Student: The target is a (S)-ureidoglycine aminohydrolase cupin domain-containing protein from Conexibacter arvalis, possibly just one domain of it. Its sequence is: MAMHRMETAGAALTPAGRKATTIAGDPVEAWTALYEDERVEVGVWECTPGSFTSHWDGRTESIHVISGEGTLIEEDGTRHELTPGALVVMPAGARGTWEIRETIVKSYTIVQSG

The starting binder is an antibody Fv: VH: QVQLVQSGAEVKKPGSSVKVSCKASGGSLSGVPISWVRQAPGQGLEWMGWIISLIGITNYAQKFQGRVIITADESSNTAYMELNSLKSEDTAVYYCAKSRPLREFLSANPTITGFFIWGQGTMVTVSS VL: DIVLTQTPLSLPVSLGDQASISCRSSQSVVDGHGNNSLHWYLQKPGQSPKLLIYKASKRRSGVPDRFSGSGSGTDFTLKISRVEAEDLGVYFCSQSVDAASITFGAGTKLELK

Predicted starting complex, target first:
């Protein structure tokens, strides 16, 4: 099996449109996958300022924030700051609200639960 | 692993309606497209539509617009397909099917990468 | 709607043969991310369809490596390097480049001579 590599700085990302779960603003996402199989996807994602909800039903996601600023807020109100260098894991079943103040660029790994 | 179990076979008269259920176990159906696909006896597969119940979005194939209603009940983890104004040509096996959950499933334009899990099928016979 | 044309519609084989099934689309099935949104299913008699290949060339977990998918844009092929008895049934291609208009080919029946 071949290894896969990309430079995340300045990576060309494919627009994926406005978040369907938008609460405020006009958050628009883009992403490119480096690697994908039935269980795993790894890539880079960006999203412009705004607020929207997400869920992680059936999957766990690990993210590493490359640039930007925002907050990921759990249903109980717990806040996780998203700044460069942040490493955050959303286990399967998690739910949260994003508040993006400066366009966030992150690398991500998504693992399907089964 | 997620399993999809459908309601039993039905015999219907022309002009009536049928509502087929699709219960998921081993995972929530709300954050992924749940599609309905039918197959008339000896024929190919025909996509009817899908629902993403978490965000309340449905899409129907043009052929079925106005006759099909796809819904879901999150409390029972069950999707439904209702087909109205039945004709003999609607005699078919009706399948529910699930795509895998990708982060794009919460987008207004979801990416569907194939149907990874299928229900066992429900035979609907329409005869006078 | 994107029309998918499969050839042949019937493919008689002997066990151990190589088999090749074509799927041609009326327009490109390349999505905005550059993926070929073309998938292959096998339906055995009395069973639900089962996904074999997604995105033209990616084998689903548990699918033997004798199955391979290739092609891009409008022209796609499923190959079976050595047909086994468990491979008999009807093969369907499907496209999902537009999630609002998913379509299937008419099917190719792989059967013993």

Where does it sit on the target?

Tutor: It covers a site of strands and loops, including the acidic stretch Glu36, Asp37 and Glu38 and the rings of Trp31 and His55. All structures and binding outcomes here are computed, not measured. H: and L: mark the binder's heavy and light chains, numbered sequentially, and residues without a prefix are the target's.

Student: The first mutant pairs L:H33M with L:S61H. L:His33 in CDR-L1 rests against Thr14 and Trp31, and L:Ser61 in CDR-L2 hydrogen-bonds through its backbone to Glu38. What happens?

Tutor: It is expected to bind about as well as the start, which remains the running best. Both new residues keep the old contacts. Methionine can apparently cover the same surface as histidine, and a backbone bond need not depend on the side chain.

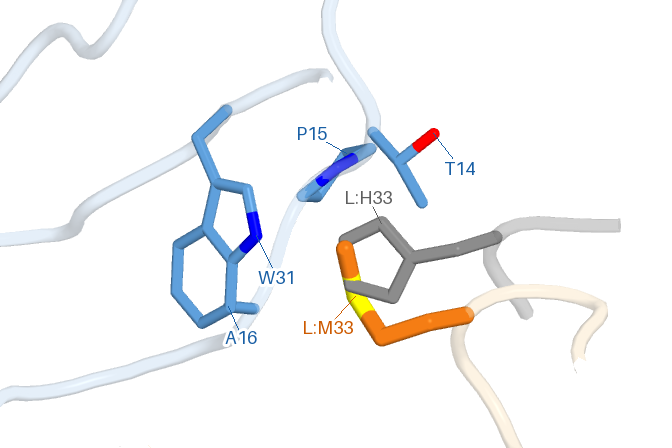
L:H33M beside Thr14 and Trp31, with the old side chain in gray, the new one in orange and target residues in blue. Only one of the repeated predictions is pictured each time, with dashes for its possible hydrogen bonds; the discussion ignores those that don't recur across predictions.

Student: What about H:I55L with H:E104D? H:Ile55 in CDR-H2 grazes Ala20 and Thr21, while H:Glu104 in CDR-H3 lies against Trp31 and hydrogen-bonds to it.

Tutor: Predicted binding is essentially unchanged, so neither is kept. H:Leu55 packs against Ala20. In a shifted pose, H:Asp104 bonds to Ser54 through backbone and both packs and hydrogen-bonds with Trp56, but sits near the like charge of Glu61. Gains and costs may cancel.

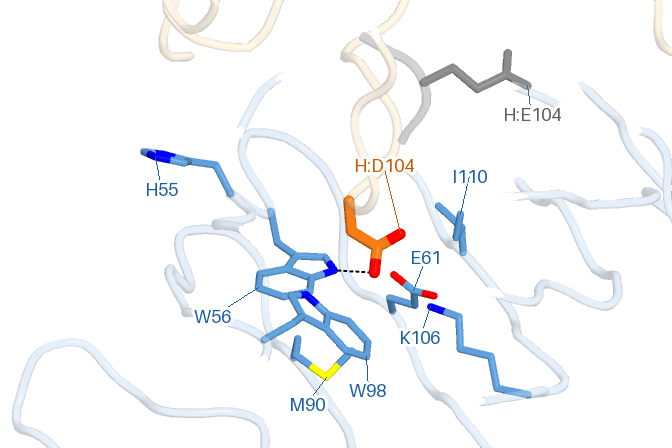
H:E104D near His55, Trp56 and Glu61, with the old binder laid onto the new pose.

Student: And L:G32R, where the CDR-L1 glycine only brushes Thr14?

Tutor: The mutant is expected to be neither stronger nor weaker, and is set aside. Arginine merely skims Thr14 and Pro15, finding no charged partner, while H:Pro101 loses its contact with Gly58.

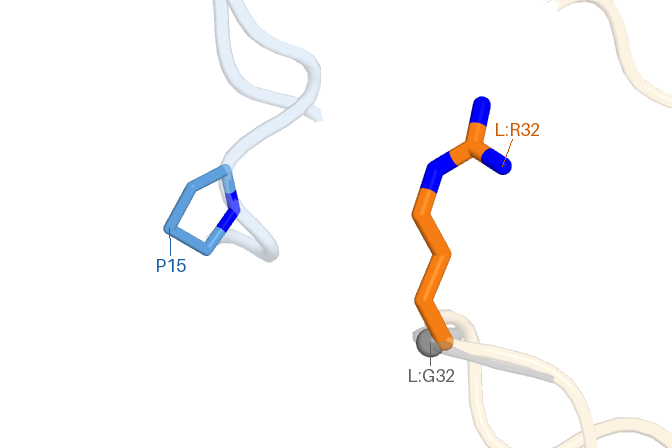
L:G32R next to Pro15.

Student: Framework residue L:Tyr54 packs against Glu38 and hydrogen-bonds to its backbone. How does L:Y54S fare?

Tutor: It is expected to be a weaker binder than the running best. The complex cannot be placed reliably, so new contacts are unknown. Serine keeps a hydroxyl but probably lacks the reach and packing surface of tyrosine.

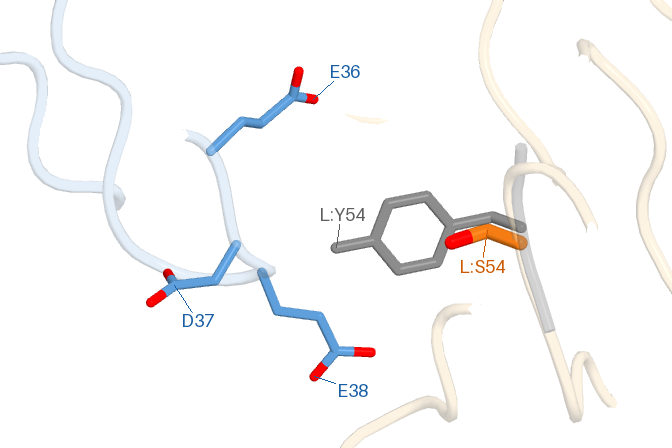
L:Y54S beside Glu36, Asp37 and Glu38.

Student: Suppose that same tyrosine on Glu38 undergoes L:Y54L, along with H:A108S, whose CDR-H3 alanine lightly touches Ala20?

Tutor: A weaker binder is expected here too, again without a dependable pose. Leucine offers bulk but no hydroxyl, so both results fit a need for tyrosine's ring and hydrogen bond together. H:A108S could share the blame, however. The running best stands.

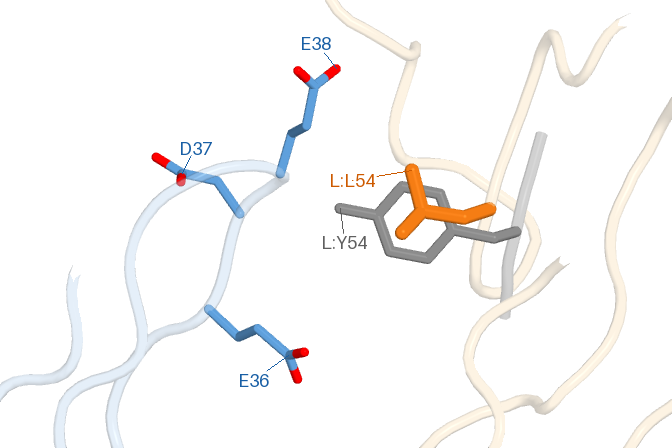
L:Y54L beside Glu36, Asp37 and Glu38.

Student: Next come H:S107A and L:K55P. H:Ser107 in CDR-H3 has glancing contact with Ala16, Ala20 and Glu29, and L:Lys55 in CDR-L2 forms a salt bridge with Glu36.

Tutor: This pair is expected to make a weaker binder and is dropped. Its placement is too uncertain to read contacts from. Proline removes the positive charge and constrains the backbone, making it the likelier cause, though neither replacement is tested alone.

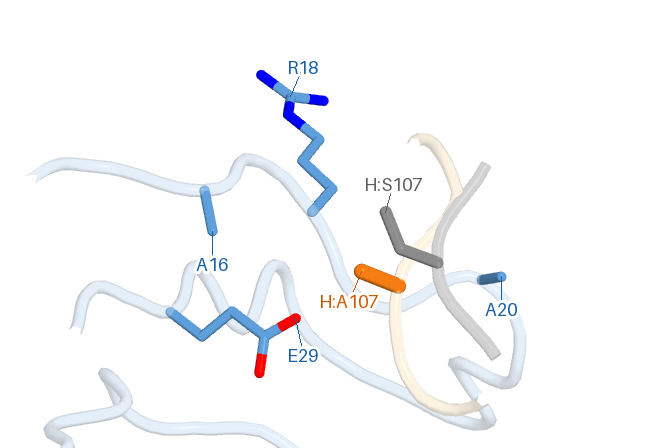
H:S107A among Ala16, Arg18, Ala20 and Glu29.

Student: What does H:I55M do, given the isoleucine's faint contact with Ala20 and Thr21?

Tutor: Expected binding stays about level, and the start is retained. Methionine just reaches Ala20. Elsewhere L:Lys58 loses its packing and salt bridge with Glu36, at no evident net cost. Position H:55 seems tolerant of similar hydrophobic side chains.

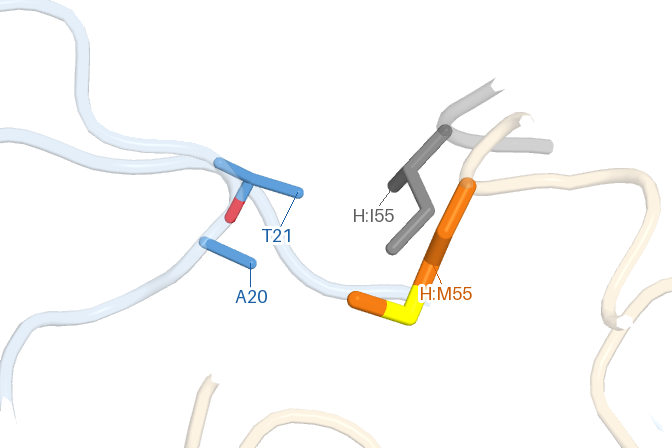
H:I55M near Ala20 and Thr21.

Student: How about H:R100K with H:F105A, both in CDR-H3? H:Arg100 forms a salt bridge with Glu36 and hydrogen-bonds to the backbone of Asp37 and Glu38. H:Phe105 has no consistent target contact.

Tutor: This mutant is expected to be a stronger binder and becomes the running best, carrying both replacements forward. H:Lys100 keeps the salt bridge and the Asp37 bond, and now packs against Glu38. H:Ala105 grazes Arg59. H:Leu106 gains packing with Thr21, while H:Pro101 loses it with Gly58 and L:Lys58 with Glu36. Removing an unengaged ring may let the loop settle better, but the credit cannot be divided.

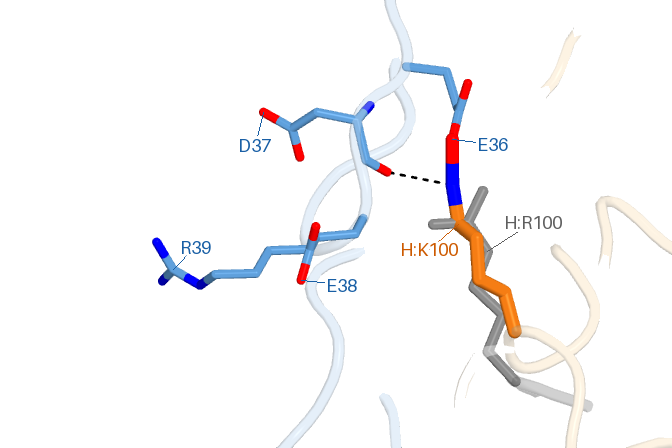
H:R100K beside Glu36, Asp37, Glu38 and Arg39.

Student: In CDR-H1, H:Gly31 barely reaches Asp57. What comes of H:G31I?

Tutor: A far stronger binder is expected, and it takes over as the running best. Isoleucine packs against Asp57. CDR-H3 contacts change too: H:Leu102 now packs against Arg39 and Val40, and H:Glu104 hydrogen-bonds to His55, while H:Lys100 gives up its contacts with Glu36, Asp37 and Glu38. The branched side chain plausibly fills space that glycine leaves empty and favors a better seating of the neighboring loop.

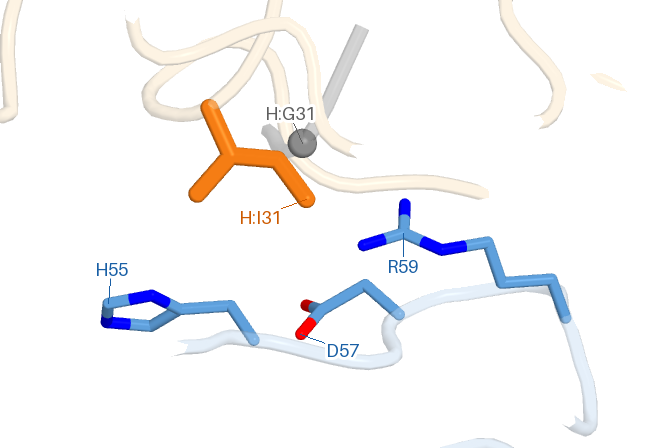
H:G31I near His55, Asp57 and Arg59.

Student: Now take H:E104D with L:V29L. In the running best, H:Glu104 forms a salt bridge with Lys19, packs against Ser54 and His55, and hydrogen-bonds to His55's side chain and backbone. L:Val29 in CDR-L1 makes no lasting target contact.

Tutor: The result is expected to be a weaker binder, so both are left behind. H:Asp104 forms salt bridges with Lys19 and Arg59 but loses Ser54 and His55, perhaps because it is shorter. L:Leu29 stays clear of the target.

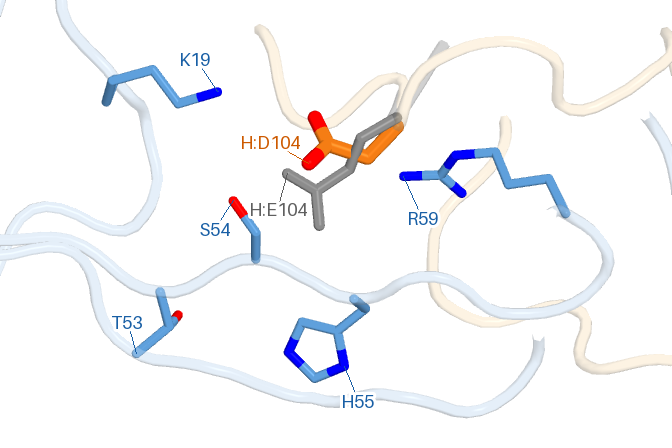
H:E104D among Lys19, Ser54, His55 and Arg59.

Student: What if H:E104D alone replaces that glutamate on Lys19, Ser54 and His55?

Tutor: By itself it is also expected to give a weaker binder, and glutamate stays. Aspartate pairs only with Arg59, and a new hydrogen bond from L:Tyr54 to Glu36 does not make up the difference. Glutamate's extra length seems to matter once it engages His55. That would explain why the replacement is tolerated, alongside H:I55L, in the starting design, where the glutamate faces Trp31.

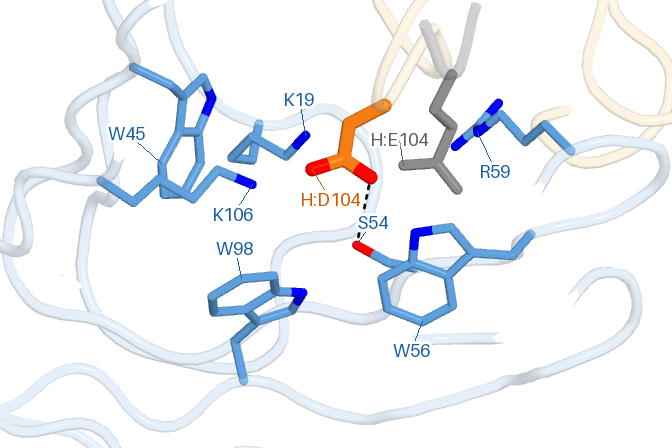
H:E104D near Lys19, Ser54, Trp56 and Arg59.

Student: Another mutant combines H:A108E with L:V29L. The alanine brushes Ala20, and the valine has no steady partner on the target.

Tutor: That one is expected to be a weaker binder, and it is not kept. H:Glu108 still only brushes Ala20, L:Leu29 remains unengaged, and H:Glu104 adds a hydrogen bond to Ser54. These contacts don't explain the decline.

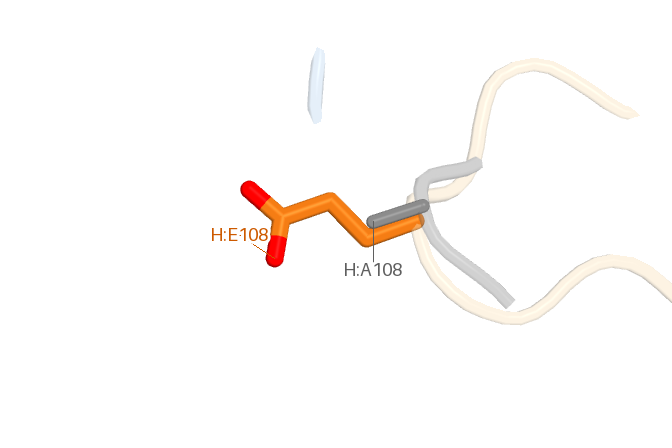
H:A108E, with no target residue close enough to be drawn.

Student: What of H:P101V in CDR-H3 with L:S96T in CDR-L3? Neither old residue holds a steady contact in the running best.

Tutor: No real change in binding is expected, and the running best carries on. Valine and threonine don't engage the target either, which probably explains the tolerance.

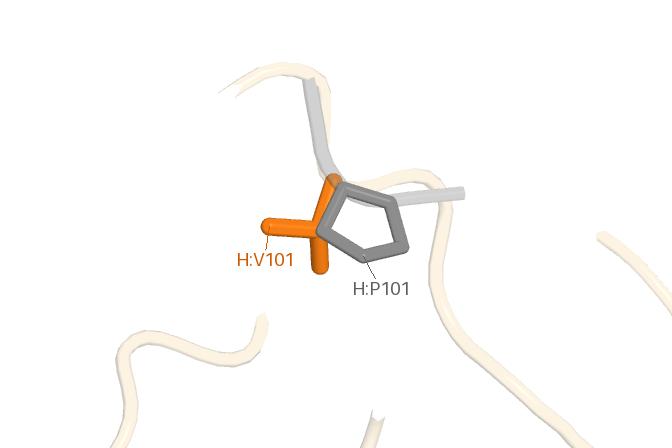
H:P101V, with no target residue near enough to show.

Student: And H:A108E on its own, replacing the alanine that skims Ala20?

Tutor: It is expected to be a weaker binder even without L:V29L, so alanine remains. The glutamate makes no stable target contact, while L:Gly32 gains a backbone hydrogen bond to Thr14. An effect on loop shape is conceivable, since both mutants with a glutamate here and the one with a serine fare worse, but the contacts give no clear reason.

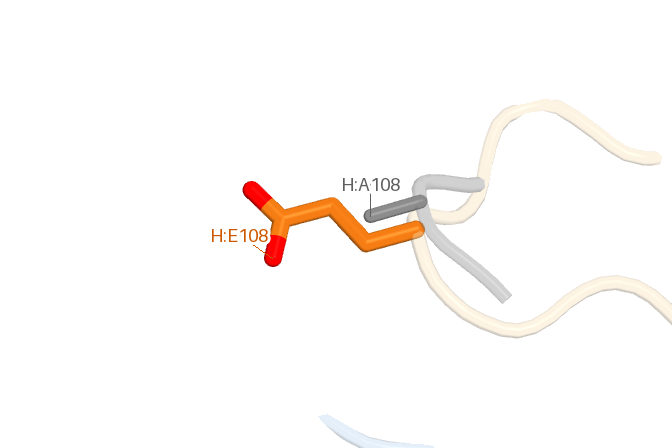
H:A108E, without any target residue in drawing range.

Student: H:Thr111 in CDR-H3 has no regular contact with the target. How does H:T111E do?

Tutor: Its expected binding matches the running best closely, and it is not adopted. The glutamate only grazes Trp31, so its charge seems to find little to attract or repel.

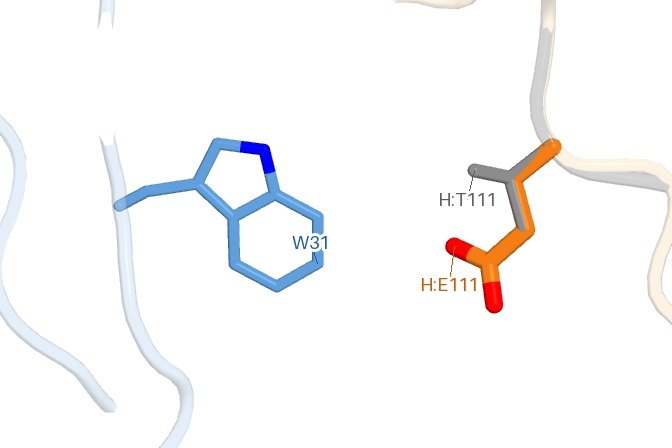
H:T111E near Trp31.

Student: What about H:R103N? This CDR-H3 arginine packs against Trp31, Glu41 and Ile110, and forms a salt bridge with Glu41.

Tutor: The mutant is expected to be a weaker binder, so arginine is retained. Asparagine packs against Trp31 and Tyr108 and hydrogen-bonds to Tyr108, but the salt bridge is gone. H:Leu102 also loses its packing with Arg39, Val40 and Glu41, and new hydrogen bonds from H:Ser28 and H:Ser30 to Asp57 do not compensate. Arginine's length and charge likely help anchor this part of the loop.

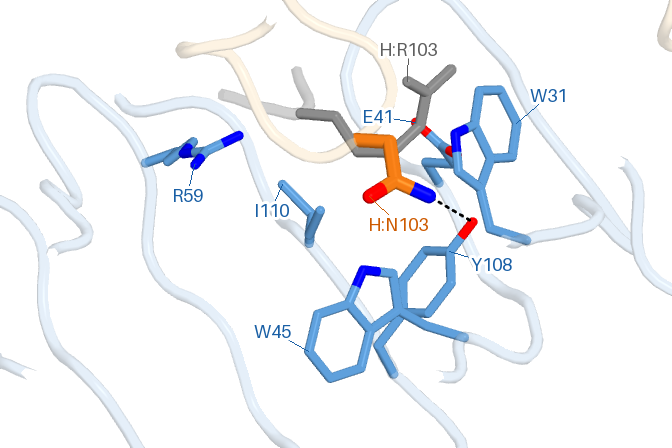
H:R103N among Trp31, Glu41, Tyr108 and Ile110.

Student: Which design comes out best overall?

Tutor: The one carrying H:G31I, H:R100K and H:F105A. It is expected to be a far stronger binder than the start, although its modelled interface is only moderately certain. Its sequence is: VH: QVQLVQSGAEVKKPGSSVKVSCKASGGSLSIVPISWVRQAPGQGLEWMGWIISLIGITNYAQKFQGRVIITADESSNTAYMELNSLKSEDTAVYYCAKSKPLREALSANPTITGFFIWGQGTMVTVSS VL: DIVLTQTPLSLPVSLGDQASISCRSSQSVVDGHGNNSLHWYLQKPGQSPKLLIYKASKRRSGVPDRFSGSGSGTDFTLKISRVEAEDLGVYFCSQSVDAASITFGAGTKLELK

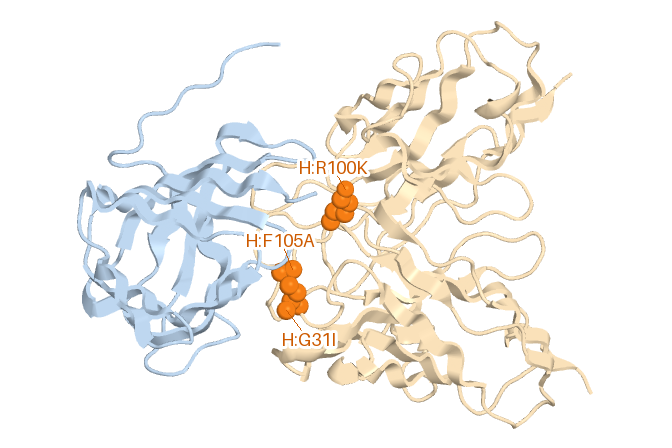
The whole final complex, with the target in pale blue, the binder in pale orange and side chains that differ from the start as orange spheres.

Student: So what does this target want from a binder?

Tutor: The predictions favor an interface centered on CDR-H3. It has a hydrophobic H:Leu102 against Arg39, Val40, Glu41 and Gln112, a long, positive H:Arg103 lying on Trp31 and Ile110 and pairing with Glu41, and an acidic H:Glu104 long enough to reach both Lys19 and His55. H:Leu54 and H:Leu106 add packing around His55, though no leucine is itself varied. The clearest predicted gain comes from isoleucine in place of glycine at H:31, against Asp57. Lysine at H:100 and alanine at H:105 are favored as a pair.

Along the acidic stretch, the predictions favor tyrosine at L:54 for its bond to the Glu38 backbone, and probably a positive side chain at L:55 for Glu36. They argue against shortening H:Arg103 to asparagine or, in this pose, H:Glu104 to aspartate, against glutamate at H:108, and against giving up L:Tyr54. The replacements tried at peripheral positions such as H:55, H:111 and L:32 make little predicted difference.